Q: Which surface does this nanobody cover on its target, a bacterial Smr domain-containing protein?

Target: MKPNIISIDLHIEKIAKGYRSFAPADSLIYQLELFERTLQSNRFNKGKKIDFVHGSGKGTLRTELIKMLQQKFPGFIYEDAPFATYGYQGALRVTIR

Starting nanobody: EVQLVESGGGLVQPGGSLRLSCAASGYTVSTWINGWYRQAPGKGREFVAAISPRGVTLYADSVKGRFTISRDNSKNTVYLQMNSLRAEDTAVYYCAAADVTPPARRYWGQGTQVTVSS

A model of the two together, with the target as the first chain:
Amino acid sequence: MKPNIISIDLHIEKIAKGYRSFAPADSLIYQLELFERTLQSNRFNKGKKIDFVHGSGKGTLRTELIKMLQQKFPGFIYEDAPFATYGYQGALRVTIR
Amino acid sequence: EVQLVESGGGLVQPGGSLRLSCAASGYTVSTWINGWYRQAPGKGREFVAAISPRGVTLYADSVKGRFTISRDNSKNTVYLQMNSLRAEDTAVYYCAAADVTPPARRYWGQGTQVTVSS
Repeated sequence: MKPNIISIDLHIEKIAKGYRSFAPADSLIYQLELFERTLQSNRFNKGKKIDFVHGSGKGTLRTELIKMLQQKFPGFIYEDAPFATYGYQGALRVTIR
Repeated sequence: EVQLVESGGGLVQPGGSLRLSCAASGYTVSTWINGWYRQAPGKGREFVAAISPRGVTLYADSVKGRFTISRDNSKNTVYLQMNSLRAEDTAVYYCAAADVTPPARRYWGQGTQVTVSS
């Protein structure tokens, strides 16, 4: 039996209505807030896996997601989500521990 | 009316420290994105640091590990602690505030000069 894995798209155009008016730093911190909020809401769901779609551009968002995991959620496991589903480094799979 | 008033700039030697303050009025600092940008002569304005309503922080790579953004909600004030200053940090530093609810809007302070020189 496979558990369902929730997929959350962090692309700014998917999560913020006025995104075209955002400065780049505003978009990034908005995305990081959703990421943190999601992990915090699930922190007692041990073993749950969540895929966060961040895209494969310059890797700026991916880098900041990993930094937050290391600093605020040091026990959580993370890996790139499957290439077949999201492409090369298109999403980050986080396991709640 | 939203106002942002920076203070704390000045002349400092390389390796020194400064703390910038941004006194905000017309909004509550814990409800918007607050940040710092800087502009050196002949260059564009560049991002330095930001803090979100929930306290998530973001830093430019060039200042990471040396600068710390913070806020004091009781004083409605945002801070930038700058340590290990280098000549390359010389710039006018601007406080910024962003209301990201549509139709998203940004506000700027007047700027404060930071000069890092021997």

A: It covers a mostly helical patch, with nonpolar A25, L28, I29 and Y30 beside acidic D26 and E33, plus a loop carrying F22. Numbering runs sequentially along each chain, without an antibody scheme. All structures and outcomes here are computed, and none is measured.

Q: Each round mutates the template, the best nanobody so far. What does G to S at position 55 do?

A: The design ranks about the same. This CDR2 glycine only grazes target E33 and K72, and serine just brushes K72, so little seems at stake.

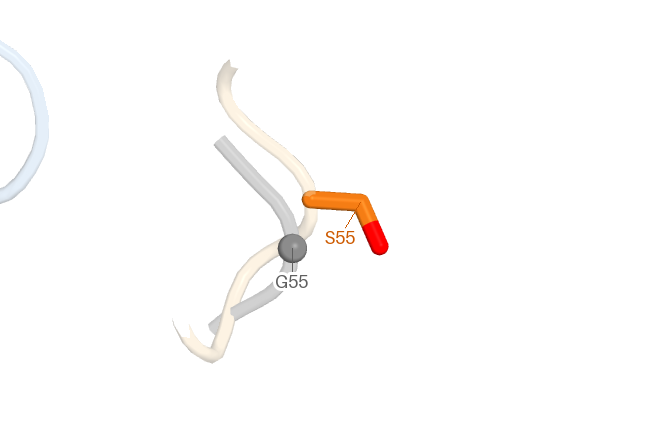
G to S at position 55, with no target residue close enough to draw; close-ups show old side chains in gray, new ones in orange and target residues in blue. In every panel, a dashed line is a polar contact in that particular model; the discussion ignores those that don't recur across predictions.

Q: And I to Y at position 33, in CDR1?

A: That brings a large predicted loss. Isoleucine rests against target D26 and I29. Tyrosine keeps I29, trades D26 for Y30 and hydrogen-bonds to E33. These contacts look reasonable, though the ring may be too bulky here.

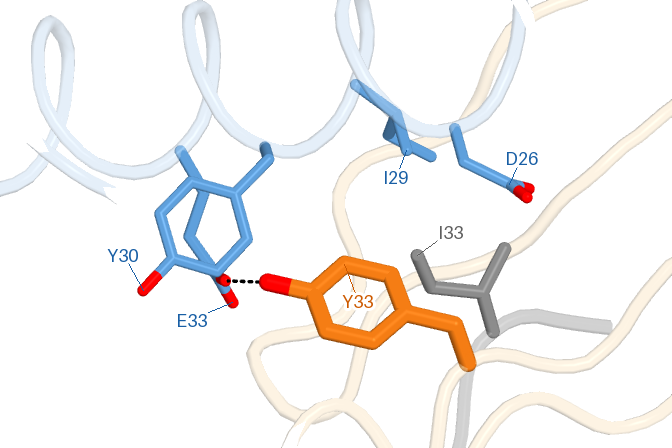
I to Y at position 33, with target D26, I29, Y30 and E33.

Q: What about A to L at position 104, in CDR3?

A: The modelled interface deteriorates sharply. Leucine keeps alanine's contact with target F22 and adds G18, but the binder's V100 loses F22 and Y30. The longer side chain probably dislodges its own loop from those rings.

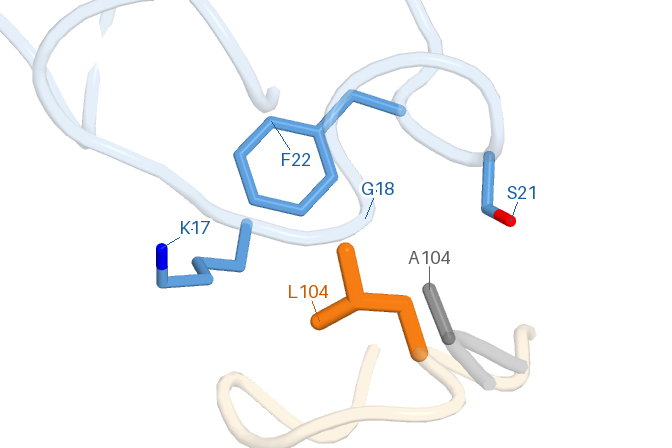
A to L at position 104, with target K17, G18, S21 and F22.

Q: How does A to R at position 98 fare?

A: It underperforms badly in silico. Alanine in this CDR3 position hardly reaches target D26, whereas arginine forms a salt bridge with it and meets F22. However, binder I33 loses D26 and V100 loses F22, so the long, charged side chain may disrupt nearby packing.

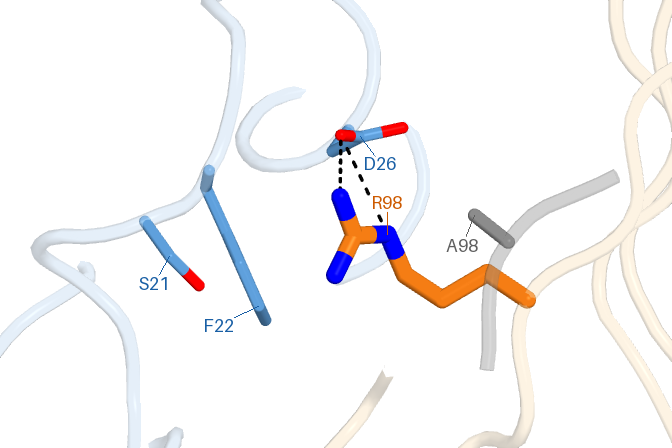
A to R at position 98, with target S21, F22 and D26.

Q: And S to E at position 52, in CDR2?

A: It ranks far lower. Serine lies against target I29 and hydrogen-bonds to E33, while glutamate yields no reliable binding pose. A larger, negative side chain beside E33 plausibly causes crowding and repulsion.

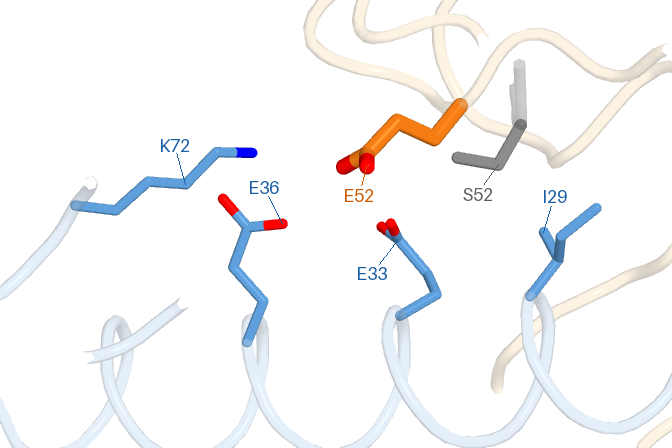
S to E at position 52, with target I29, E33, E36 and K72.

Q: What comes of I to Y at position 51?

A: The ranking hardly moves. Both side chains merely skim target I29, suggesting this CDR2 position contributes little directly.

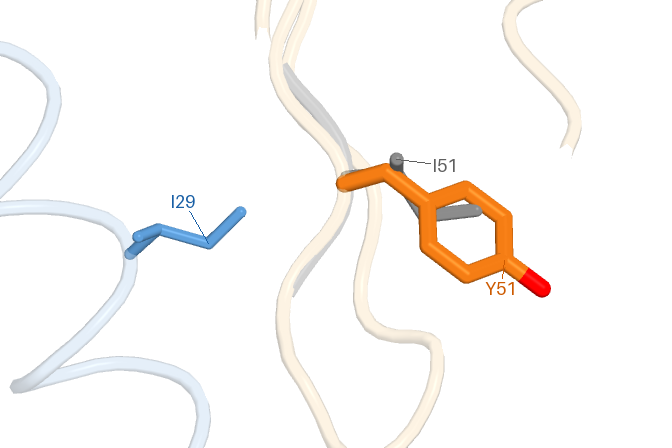
I to Y at position 51, with target I29.

Q: And L to Y at position 58, also in CDR2?

A: The predicted loss is large. Leucine nestles against target A25, L28 and E64, but with tyrosine the model cannot place the binder confidently. The ring may not fit against the helices.

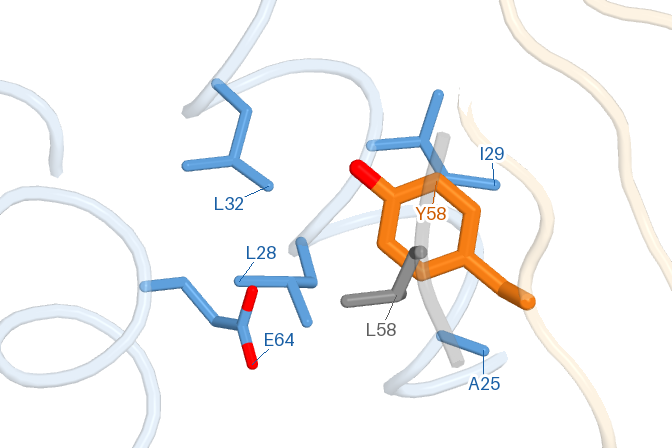
L to Y at position 58, with target A25, L28, I29, L32 and E64.

Q: What about I to V at position 51?

A: It performs on a par with the template in silico. Valine, like isoleucine, makes only glancing contact with target I29, so size seems unimportant here.

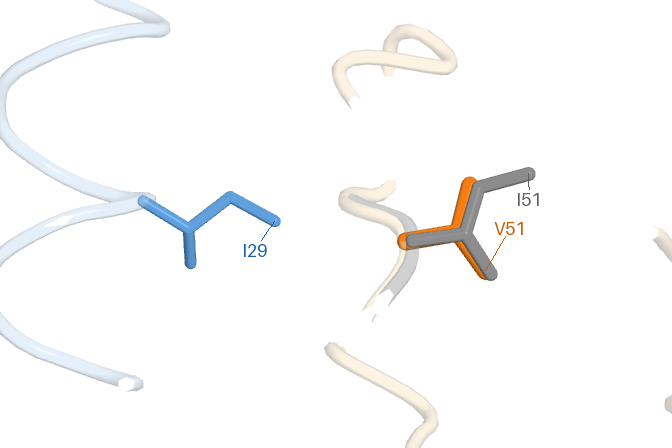
I to V at position 51, with target I29.

Q: How about L to F at position 58?

A: The design ranks much lower. Leucine's fit against target A25, L28 and E64 again gives way to an uncertain pose. Phenylalanine lacks tyrosine's hydroxyl, which points to the ring itself as the problem.

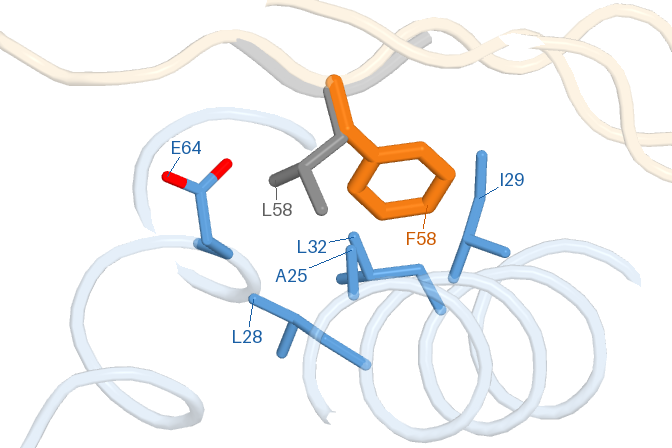
L to F at position 58, with the variant laid onto the earlier design's pose, and target A25, L28, I29, L32 and E64.

Q: And L to S at position 58?

A: The modelled interaction gets weaker. Serine touches target I29 in place of leucine's partners, and the binder shifts. Its Y37 gains hydrogen bonds to the backbone of target S21 and A23, but its R54 loses a backbone hydrogen bond to E33. The new bonds apparently cannot replace leucine's nonpolar packing.

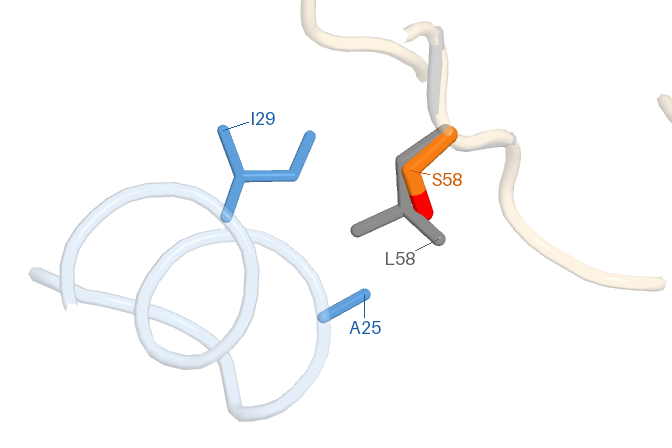
L to S at position 58, with the old binder laid onto the new pose, and target A25 and I29.

Q: What does L to V at position 58 give?

A: It underperforms in silico. Valine keeps target L28 and picks up I29, but loses A25 and E64. Although nonpolar, it is probably too short to fill the site.

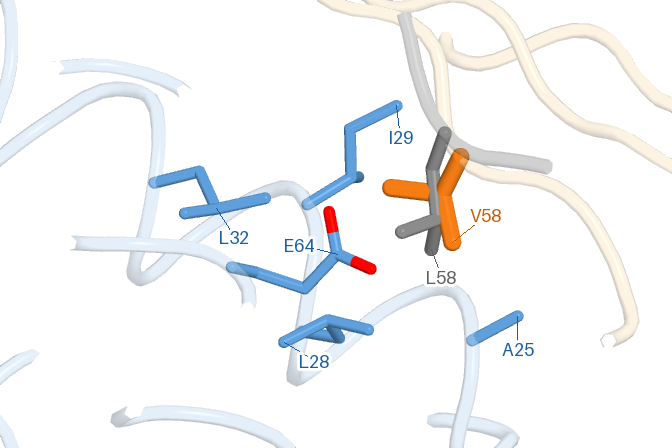
L to V at position 58, with target A25, L28, I29, L32 and E64.

Q: And A to L at position 98?

A: The modelled interface improves, and this becomes the template. Where alanine scarcely reaches target D26, leucine presses against both D26 and F22. Binder A104 gains target G18, although I33 loses D26 and V56 loses L32. Unlike arginine, leucine leaves V100 on F22, so it probably fills spare room with less disruption.

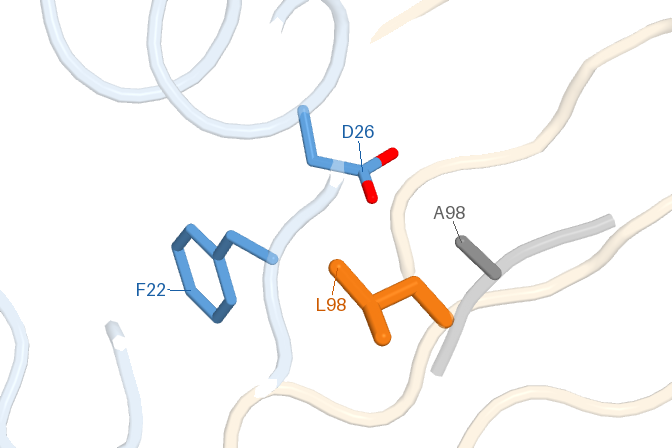
A to L at position 98, with target F22 and D26.

Q: With L98 in place, what about L to I at position 58?

A: There is no clear predicted change. Leucine now contacts target A25, L28 and I29, as does isoleucine, while binder V56 trades E33 for L32. An aliphatic side chain of equal size seems to serve equally well, and the template keeps leucine.

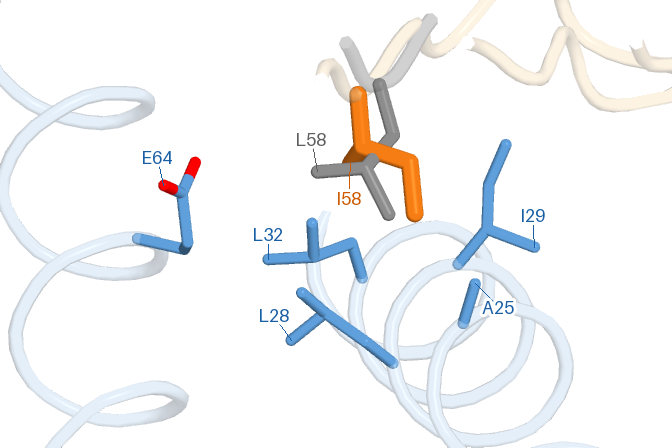
L to I at position 58, with target A25, L28, I29, L32 and E64.

Q: And S to T at position 52?

A: It ranks lower. Threonine retains serine's contacts with target I29 and E33, including the hydrogen bond. Binder P103 gains a backbone hydrogen bond to S21, but V56 loses I29, so the extra methyl may crowd a tight spot.

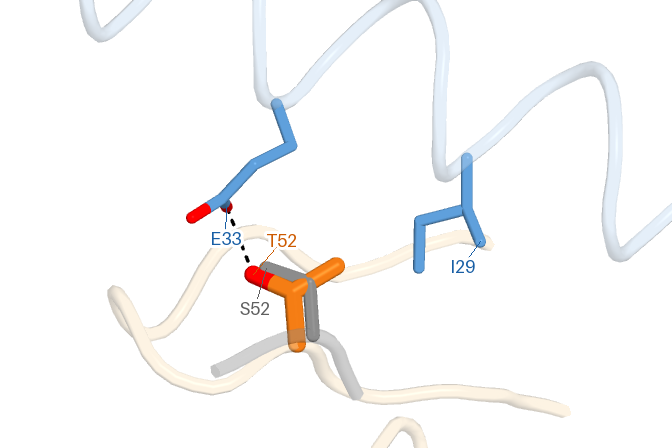
S to T at position 52, with target I29 and E33.

Q: How does L to S at position 58 fare on this template?

A: The modelled interaction gets much weaker. Serine loses target L28 and only brushes A25 and I29, while binder A104 comes off F22. A small polar residue again seems unable to hold this nonpolar patch.

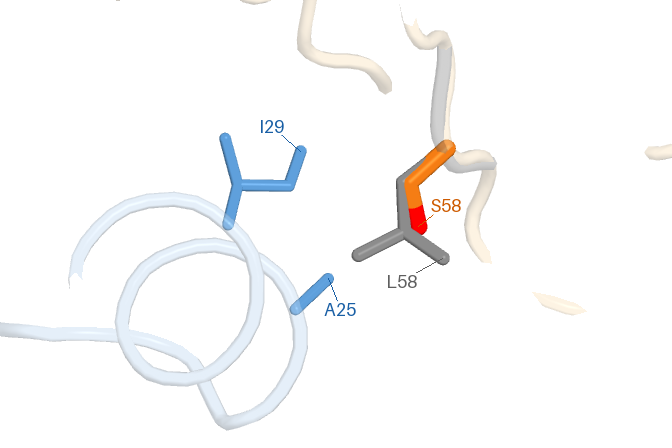
L to S at position 58, with the old binder laid onto the new pose, and target A25 and I29.

Q: What about R to G at position 54, in CDR2?

A: It outperforms the template in silico and is carried forward. Arginine here lies against target E33 and R37 and forms a salt bridge with E36. Glycine keeps only the backbone hydrogen bond to E33. Removing a positive charge near R37, or easing the loop's turn, may outweigh the lost contacts.

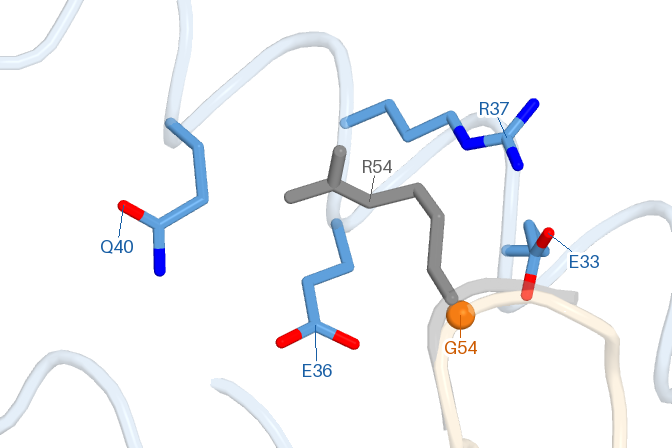
R to G at position 54, with target E33, E36, R37 and Q40.

Q: And A to T at position 104?

A: The ranking stays level, so alanine remains. It now touches target G18 and F22, with a backbone hydrogen bond to S21, whereas threonine rests against S21 and F22. There seems to be room for a modest side chain, though not for leucine.

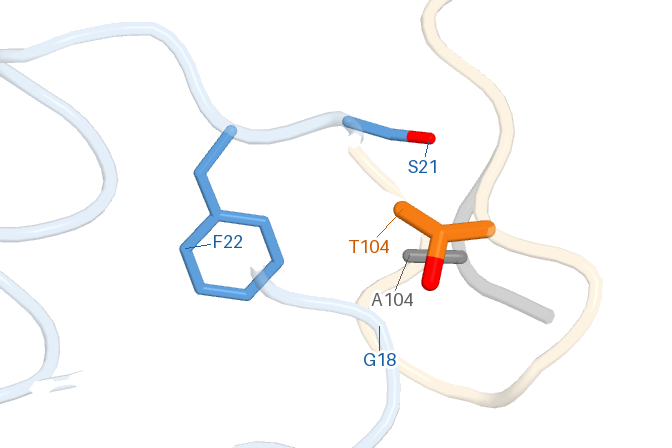
A to T at position 104, with target G18, S21 and F22.

Q: Which design is best overall?

A: The one combining A to L at position 98 with R to G at position 54. It ranks far higher than the start, with a confidently predicted interface.

Final nanobody: EVQLVESGGGLVQPGGSLRLSCAASGYTVSTWINGWYRQAPGKGREFVAAISPGGVTLYADSVKGRFTISRDNSKNTVYLQMNSLRAEDTAVYYCAALDVTPPARRYWGQGTQVTVSS

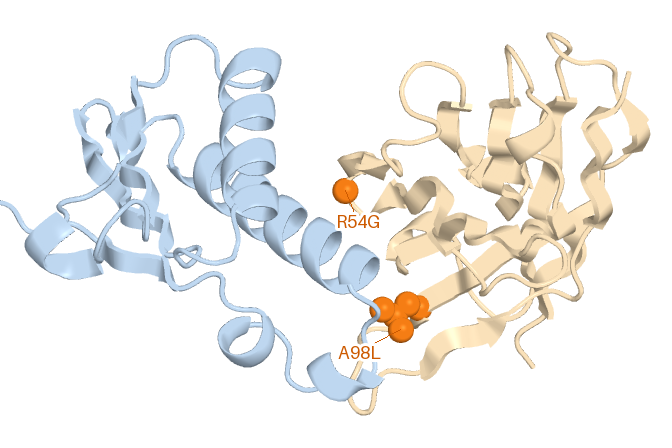
The final complex, with the target pale blue, the binder pale orange and side chains that differ from the start as orange spheres.

Q: What does this target want from a binder?

A: The predictions favor well-fitted aliphatic side chains: leucine or isoleucine at binder position 58 against target A25, L28 and I29, isoleucine at 33 against I29 and Y30, and leucine at 98 beside F22 and D26. They favor small residues nearby, with serine at 52 and the backbone of glycine at 54 hydrogen-bonding to target E33, and alanine or threonine at 104.

Binder V56 and V100 add nonpolar packing, and R106 pairs with target D26, though no round tests them. Positions 51 and 55 tolerate the mutations tried.

The predictions disfavor tyrosine at 33, aromatic or shorter residues at 58, glutamate or threonine at 52, and leucine at 104. They also disfavor arginine at 54 and 98 despite its salt bridges, suggesting that fit counts for more here than an extra charge pair.